# Recognition of a 4Fe-4S dicluster protein by a helical minibinder

A cysteine lying in a loop, close to two methionines, marks this site on a 4Fe-4S dicluster domain-containing protein from the Terrabacteria group. Its partner here is a helical minibinder of 72 residues.

Target sequence: MISFKPCATEENAFNYELQKPVTEELYELFRPFGYLNFDMGNARLGEVFILNRAGKILLKLQGRVGSRNLKVTILDHKIAGASDMKTAEERVKCQLTKYQMCMGCLACESVCRFNALSVKEEKDGKIDYRISDEKCMRCGECVNHFIAGCYMRKVLSIKRE

Starting binder: GKPLNPKNFREFMWESKKSGEFSKEDRKDFMRFAEKRAKEGDTMEEIIDAVDEGDVPDNVRRFLRKMKKYFQ

Folding the sequences together gives this model.
Amino acid sequence: MISFKPCATEENAFNYELQKPVTEELYELFRPFGYLNFDMGNARLGEVFILNRAGKILLKLQGRVGSRNLKVTILDHKIAGASDMKTAEERVKCQLTKYQMCMGCLACESVCRFNALSVKEEKDGKIDYRISDEKCMRCGECVNHFIAGCYMRKVLSIKRE
Amino acid sequence: GKPLNPKNFREFMWESKKSGEFSKEDRKDFMRFAEKRAKEGDTMEEIIDAVDEGDVPDNVRRFLRKMKKYFQ
């Protein structure tokens, strides 16, 4: 389960305690939010900036590979189809949920109209995501919790008595 | 039928993709239908039972029919 602590002194920053440590795969899952830039950040902090096409910084990720802690700073809430900060944060959480505990329902692949997301099952049952920079329109459908299937795990656990 | 749990649901969805019987659009339409019904409080069993309702789109009904066979 993802542990969440809002930053007390930065309202747009969120600290996540991860059960699966940061890997390069985690950074790649943020492609729907913009264009990843590894060069402009402080490498000691594992800083990755996510930009729009015009070069505006939208998000900052801080977490070195191997760390169990990731800080996400939302610098522009208009990311992945979001129109407010609450929705932007929910979409970030959706991707972190996929990274940590994807069940493989294929909802996110199914909703992508641009065929930018492909999903493969690895030999040990793990799910491997690929997101094409060229095809992705950054529309946010694949990170919409209700449509993209992260909600479906909860639906499958609802039982009648 | 197989128990309705995350593992078996995953297996069903992957088989549906691999078989070619259901298009990506069909799977998307099912997912949107299921999420709408879940927001209304339905369990997945109740969602599958919607196969008999009169206003279910044909491609979703086809999908639900296969789910019913798989899980019942």
């Amino acid at each position: 389960m993802i542990s969440f602590k809002p930053c007390a002194t930065e309202e747009n920053a969120f600290n996540y305690e991860l059960q699966k440590p940061v890997t390069e795969e985690l950074y790649e899952l943020f492609r729907p939010f913009g264009y990843l830039n590894f060069d402009m950040g402080n490498a000691r902090l594992g800083e990755v900036f996510i930009l729009n096409r015009a070069g505006k910084i939208l998000l900052k990720l801080q977490g070195r590979v191997g760390s169990r802690n990731l800080k996400v700073t939302i610098l522009d809430h208009k990311i992945a189809g979001a129109s407010d900060m609450k929705t932007a944060e929910e979409r970030v959480k959706c991707q972190l949920t996929k990274y940590q505990m994807c069940m493989g329902c294929l909802a996110c692949e199914s909703v992508c109209r641009f065929n930018a997301l492909s999903v493969k099952e690895e030999k040990d049952g793990k799910i491997d995501y690929r997101i094409s920079d060229e095809k992705c329109m950054r529309c946010g459908e694949c990170v919409n919790h209700f449509i993209a299937g992260c909600y479906m795990r909860k639906v499958l656990s609802i039982k009648r008595e | 039928g197989k128990p309705l749990n995350p593992k078996n649901f995953r297996e069903f969805m992957w088989e549906s993709k691999k078989s070619g019987e259901f298009s990506k659009e069909d799977r998307k339409d099912f997912m949107r239908f299921a999420e709408k019904r879940a927001k209304e409080g339905d369990t997945m069993e109740e969602i599958i039972d919607a196969v008999d309702e009169g206003d279910v789109p044909d491609n979703v009904r086809r999908f639900l029919r296969k789910m019913k066979k798989y899980f019942q």

Every structure described here is computed, and every conclusion about binding is a prediction rather than a measurement. Each round mutates the binder and compares the result with the current lead, initially the starting design.

## Helix 2 and the patch around the target's Cys105

Round 1 makes K24S in helix 2. The lysine rests against the target's Ser110 and hydrogen-bonds to Asn115 and the backbone of Cys112. The mutation is predicted to diminish binding greatly. No reliable pose emerges, perhaps because serine is too short to reach those polar partners.

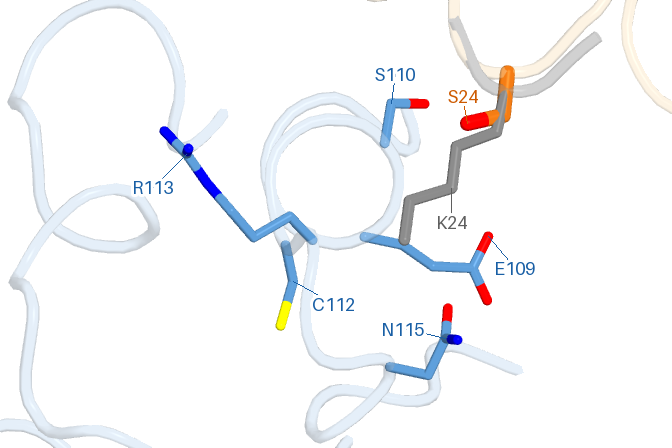
K24S near the target's Ser110, Cys112 and Asn115, with the old side chain gray, the new one orange and target residues blue. These views use one predicted model apiece and draw its polar contacts as dashes; the description keeps to bonds found in a majority of the models.

Round 2 replaces the same lysine, and its links to the target's Cys112 and Asn115, through K24V. This variant is far less likely to bind, by the model. Its placement is again uncertain; valine is short and has no side-chain hydrogen-bond donor, which may explain the loss.

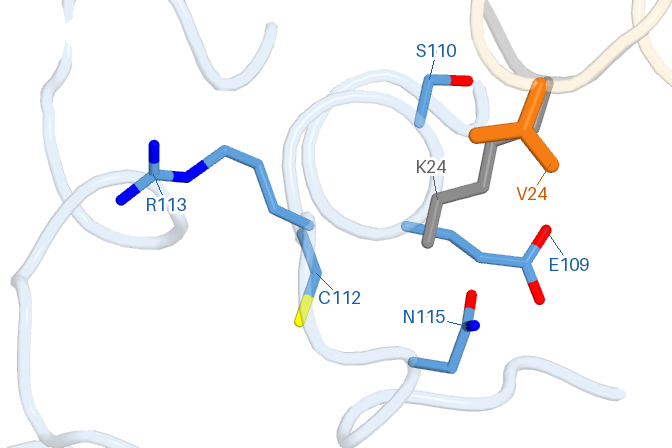
K24V laid onto the earlier design's pose, near the target's Ser110, Cys112 and Asn115.

In round 3, F9L alters a helix 1 ring that lies among the target's Met103, Cys105, Met152 and Leu156. The modelled interaction gets much weaker, and the binder finds no dependable position. Leucine is also hydrophobic, so this sulfur-rich patch probably needs the size or flat face of the ring.

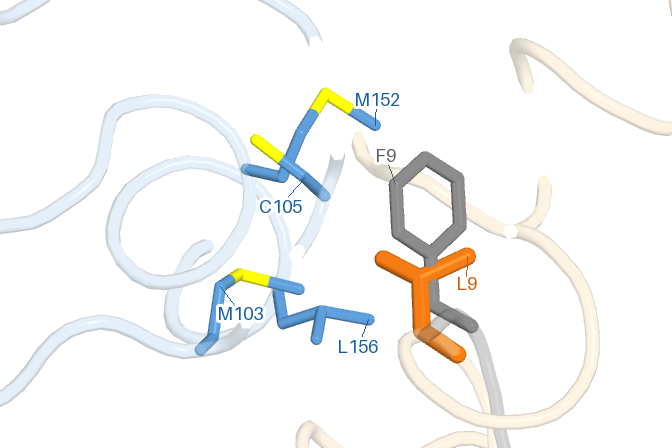
F9L among the target's Met103, Cys105, Met152 and Leu156.

Round 4 tests E35S, where the helix 2 glutamate leans on the target's Phe146 and Ile147. The variant underperforms in silico. Serine only grazes Tyr151 and Met152 of the target, suggesting that in this setting it cannot replace the surface the longer side chain covers.

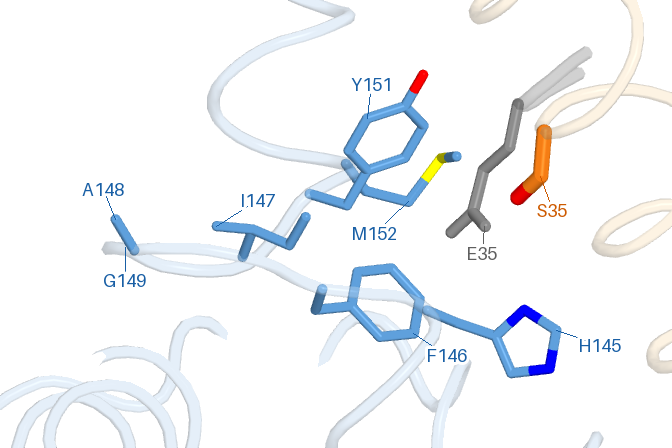
E35S beside the target's Phe146, Ile147, Tyr151 and Met152.

Round 5 combines K24S+T43I+M44K. Besides Lys24, it changes the loop residue Thr43, which touches the target's Ile158, and Met44 of helix 3, which meets Met152, Val155 and Leu156. The design is expected to be a much weaker binder and has no trustworthy pose. K24S does comparable harm alone, so the other two mutations cannot be judged.

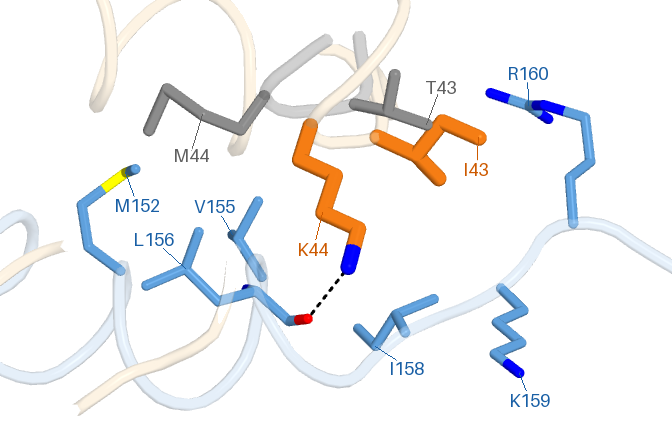
T43I and M44K near the target's Met152, Val155, Leu156 and Ile158.

## The target's Glu121 and the stretch from Leu106 to Ser110

Round 6 introduces R10T in helix 1. The arginine lies along the target's Gly104 and Ile127, forms a salt bridge with Glu121 and hydrogen-bonds to the backbone of Gly125. Predicted binding diminishes sharply. The model cannot place the binder with confidence, plausibly because threonine has neither the reach nor the charge to engage Glu121.

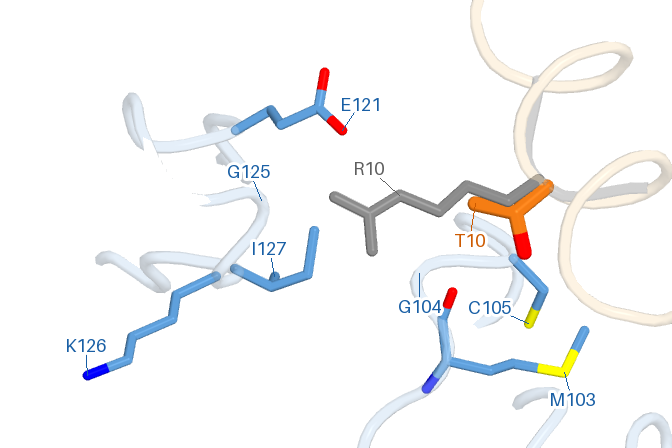
R10T laid onto the earlier design's pose, near the target's Gly104, Glu121, Gly125 and Ile127.

Round 7 brings M31F to helix 2, where the methionine touches only the target's Ala107. The mutation is predicted to boost binding greatly, and this design becomes the current lead. The ring spans Leu106, Ala107 and Ser110, probably filling space that methionine leaves open. Elsewhere the binder's Arg32 gains contact with the target's Val111 and Gly41 makes a backbone hydrogen bond to Arg160, while Met44 loses Met152.

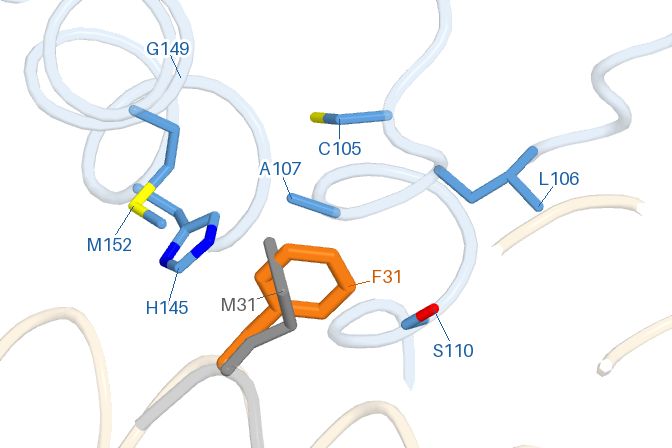
M31F beside the target's Leu106, Ala107 and Ser110.

Round 8 applies K24H to the new lead, whose lysine still bonds to the target's Cys112 and Asn115. The modelled interaction is essentially unchanged, and the lysine stays. Histidine touches Ser110 and hydrogen-bonds to the backbones of Glu109 and Ser110. A donor with enough reach may be what matters here, although serine and valine were tried without the support of Phe31.

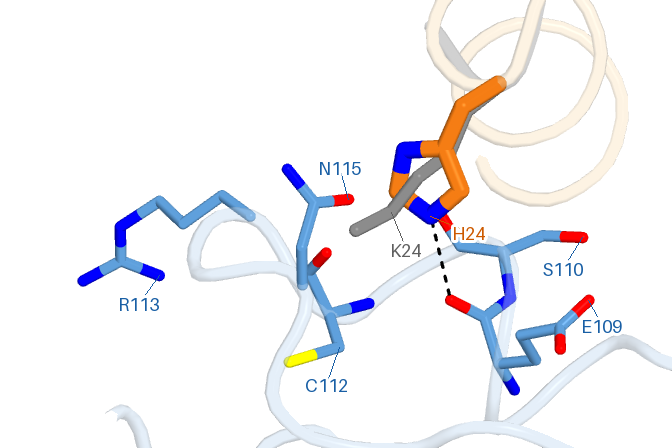
K24H near the target's Glu109, Ser110, Cys112 and Asn115.

In round 9, F31T replaces the ring covering the target's Leu106, Ala107 and Ser110. The variant is less likely to bind, by the model. Threonine keeps Ala107 and hydrogen-bonds to Ser110, but the pose shifts: the binder's Phe9 leaves the target's Met103 and Leu156, and Arg10 no longer lies against Glu121. The ring's bulk seems to help seat the whole binder.

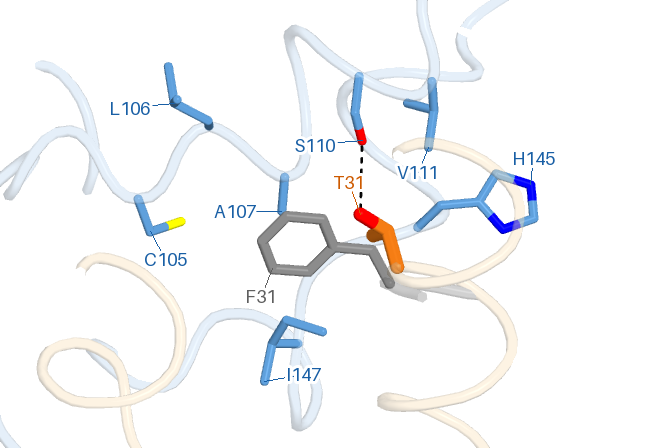
F31T beside the target's Leu106, Ala107 and Ser110.

## The surface from the target's Val111 to Tyr151

Round 10 makes K28A+R32Y+E35S along helix 2. Lys28 touches the target's Ser110 and Val111, Arg32 touches Val111 and pairs with Glu141, and Glu35 by now only brushes Asn144. The combination outperforms the current lead in silico and takes its place.

Ala28 keeps the lysine's neighbors. Tyr32 lies against the target's Val111, Glu141 and Ile147, exchanging the salt bridge for a hydrogen bond to Glu141. Ser35 bonds to the backbone of Phe146 and touches Tyr151, while the binder's Ala34 reaches Met152. Tyrosine plausibly suits this partly greasy, partly acidic surface, but no single mutation can take the credit. E35S alone underperforms in the starting design, so its effect may depend on its neighbors.

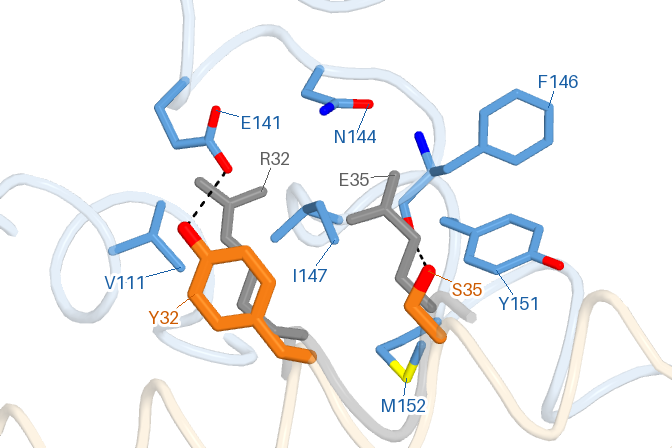
R32Y and E35S near the target's Val111, Glu141, Phe146, Ile147 and Tyr151.

## Helix 1 and the edges of the interface

Round 11 tests W14R+A38V+M44F. Trp14 of helix 1 hydrogen-bonds to the backbone of the target's Gly104 and covers Leu106, Val119, Lys120 and Glu121. Ala38 meets Tyr151 and Val155, and Met44 meets Val155 and Leu156. The modelled interaction gets far weaker. Arg14 only skims Leu106 and Glu121, whereas Val38 keeps its partners and Phe44 touches Met152 and Val155. Losing the indole is the likeliest cause, though it is not tested alone.

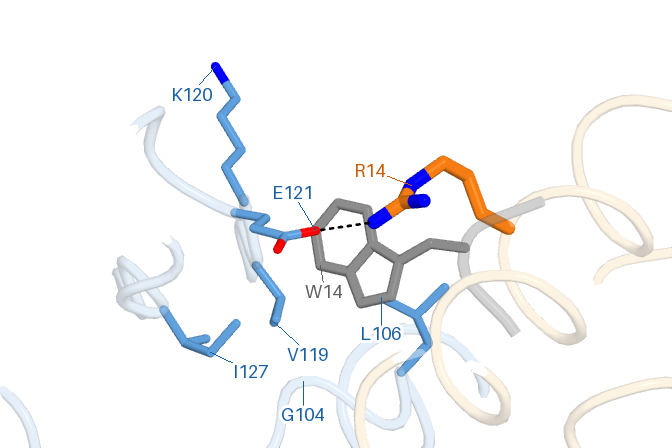
W14R near the target's Gly104, Leu106, Val119, Lys120 and Glu121.

Round 12 trims a loop residue with T43S; the threonine contacts the target's Ile158 and Arg160. The variant is about as likely to bind, by the model, and is not adopted. Serine retains only Ile158, while the binder's Asp49 forms a salt bridge with Arg160. The methyl group appears dispensable.

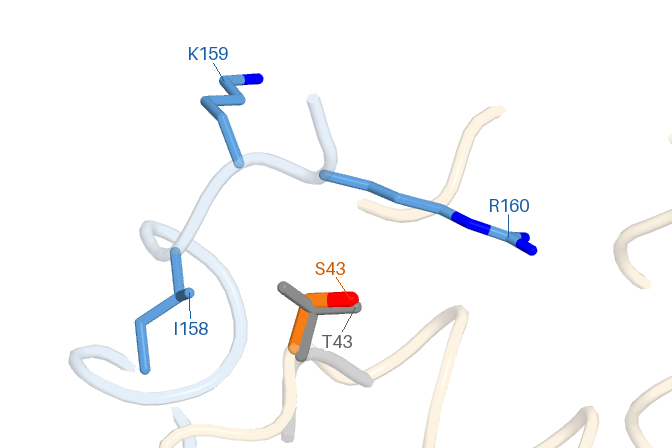
T43S beside the target's Ile158 and Arg160.

Round 13 joins L4F+W14L+K39D. Leu4, in the binder's opening loop, touches the target's Leu156, Trp14 spans Gly104 to Glu121 as before, and Lys39 of helix 2 lies against Phe146. A much weaker binder is expected. Phe4 keeps Leu156 and Asp39 pairs with the target's Lys154, but Leu14 holds only Leu106. As in round 11, the binder's Arg10 loses its bond to Gly125. This again suggests, without proving, that the tryptophan steadies helix 1.

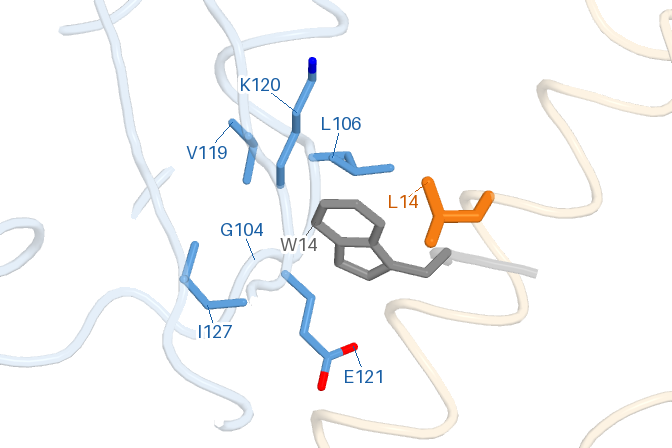
W14L near the target's Gly104, Leu106, Val119 and Glu121.

In round 14, K17Y changes a helix 1 lysine that touches the target's Leu106 and forms a salt bridge with Glu109. The design performs much the same in silico, so the current lead stands. Tyrosine contacts Leu106, Glu109 and Val119, and the binder's Lys24 takes up a salt bridge with Glu109. These gains may offset the lost ion pair.

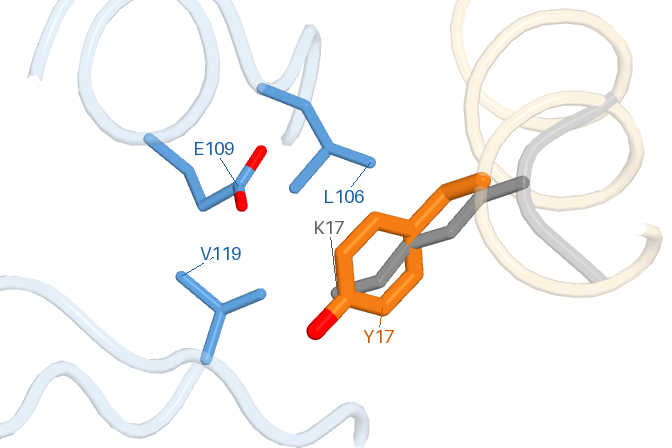
K17Y beside the target's Leu106, Glu109 and Val119.

## The partners of the target's Glu121 and Met103

Round 15 uses R10E to reverse the charge that pairs with the target's Glu121. The mutation is predicted to diminish binding severely. Glu10 touches Met103 and Gly104 but sits close to Glu121, where like charges probably repel. The binder's Ala34 and Ser35 also lose their contacts with the target's Met152 and Tyr151.

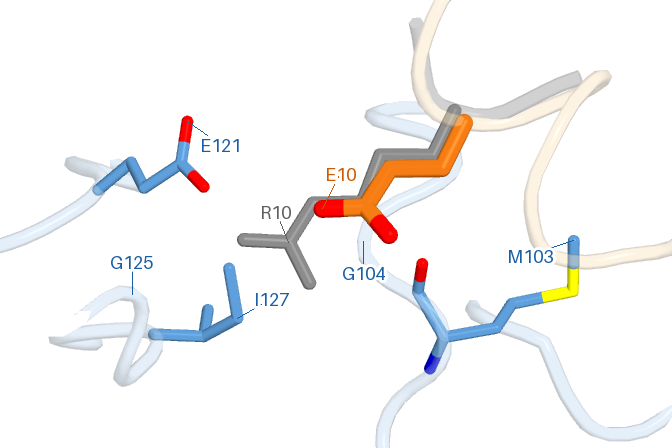
R10E near the target's Met103, Gly104 and Glu121.

Round 16 makes R10K, again replacing the arginine that links the target's Gly104, Glu121, Gly125 and Ile127. Predicted binding holds about level, and the current lead keeps arginine. Lysine preserves the Glu121 salt bridge and the Gly104 contact while giving up Gly125 and Ile127. Set beside threonine and glutamate, it points to a long, positive side chain as the main requirement.

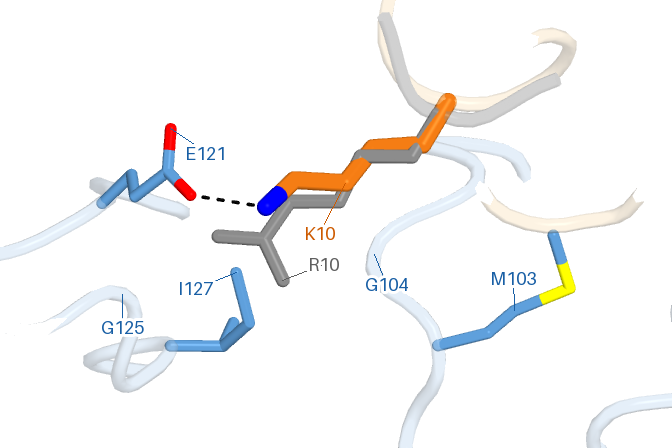
R10K near the target's Gly104, Glu121, Gly125 and Ile127.

Round 17 combines L4Y+F9K+R27Y. Leu4 touches the target's Leu156, Phe9 occupies the patch around Met103 and Met152, and Arg27 of helix 2 just brushes Ser110. The variant underperforms badly in silico. Tyr4 makes no lasting contact, Lys9 keeps only Met103, and Tyr27 merely grazes Leu106 and Ser110. A charge in place of the ring at position 9 is a likely cause, consistent with F9L, but the other mutations may contribute.

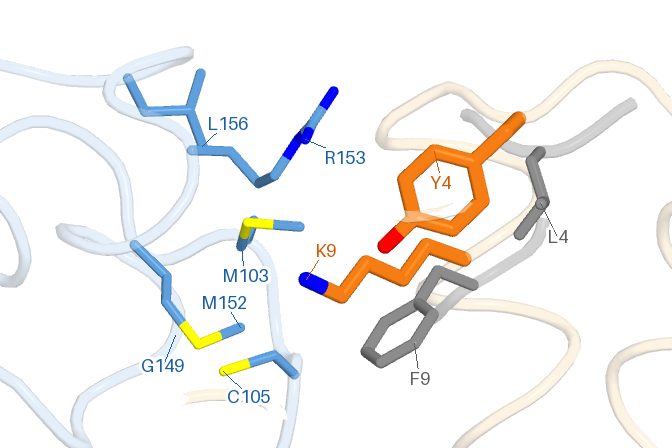
F9K and L4Y near the target's Met103, Cys105, Met152 and Leu156.

Round 18 makes F9I+R10W+F31S. Phe9 sits by the target's Met103 and Cys105, Arg10 pairs with Glu121, and Phe31 covers Leu106, Ala107, Ser110 and Met152. The design is far less likely to bind, by the model, and no credible pose is found. Each position has proved sensitive on its own, so the losses of both rings and the charge may all matter.

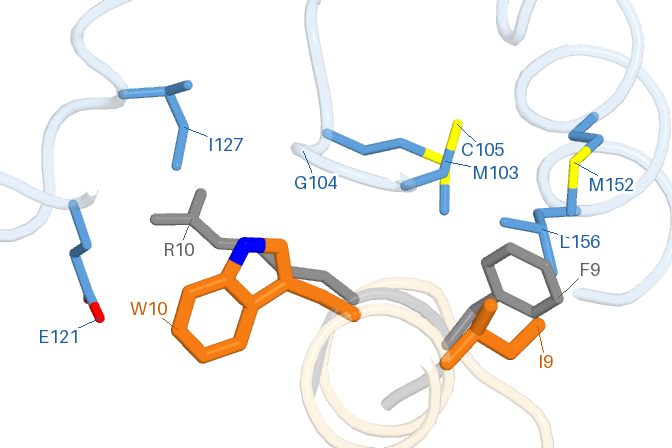
F9I and R10W near the target's Met103, Cys105, Glu121 and Met152.

## The whole interface

The best design overall comes from round 10 and carries K28A+M31F+R32Y+E35S. It is expected to be a much stronger binder than the starting design, and its interface is predicted with confidence.

Final binder: GKPLNPKNFREFMWESKKSGEFSKEDRADFFYFASKRAKEGDTMEEIIDAVDEGDVPDNVRRFLRKMKKYFQ

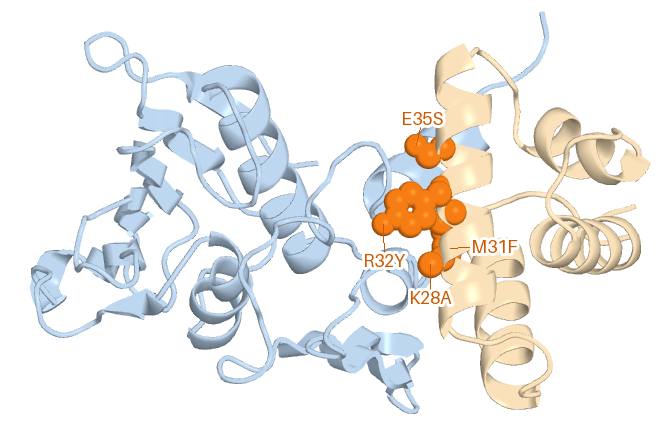
The final complex, with the target pale blue, the binder pale orange and the side chains that differ from the start shown as orange spheres.

The predictions favor phenylalanine at binder position 9, against the target's Met103, Cys105, Met152 and Leu156, and at position 31, over Leu106, Ala107 and Ser110. They favor arginine or lysine at position 10, opposite Glu121, and a far-reaching hydrogen-bond donor such as lysine or histidine at 24, near Ser110. Tryptophan at 14 appears important, although it is only ever replaced alongside other residues. Ala28, Tyr32 and Ser35 are favored as a set, while position 17 tolerates tyrosine and position 43 serine.

By the same predictions, a design should avoid smaller side chains in place of the rings at 9, 31 and probably 14, short residues at 10 or 24, and a negative charge facing the target's Glu121.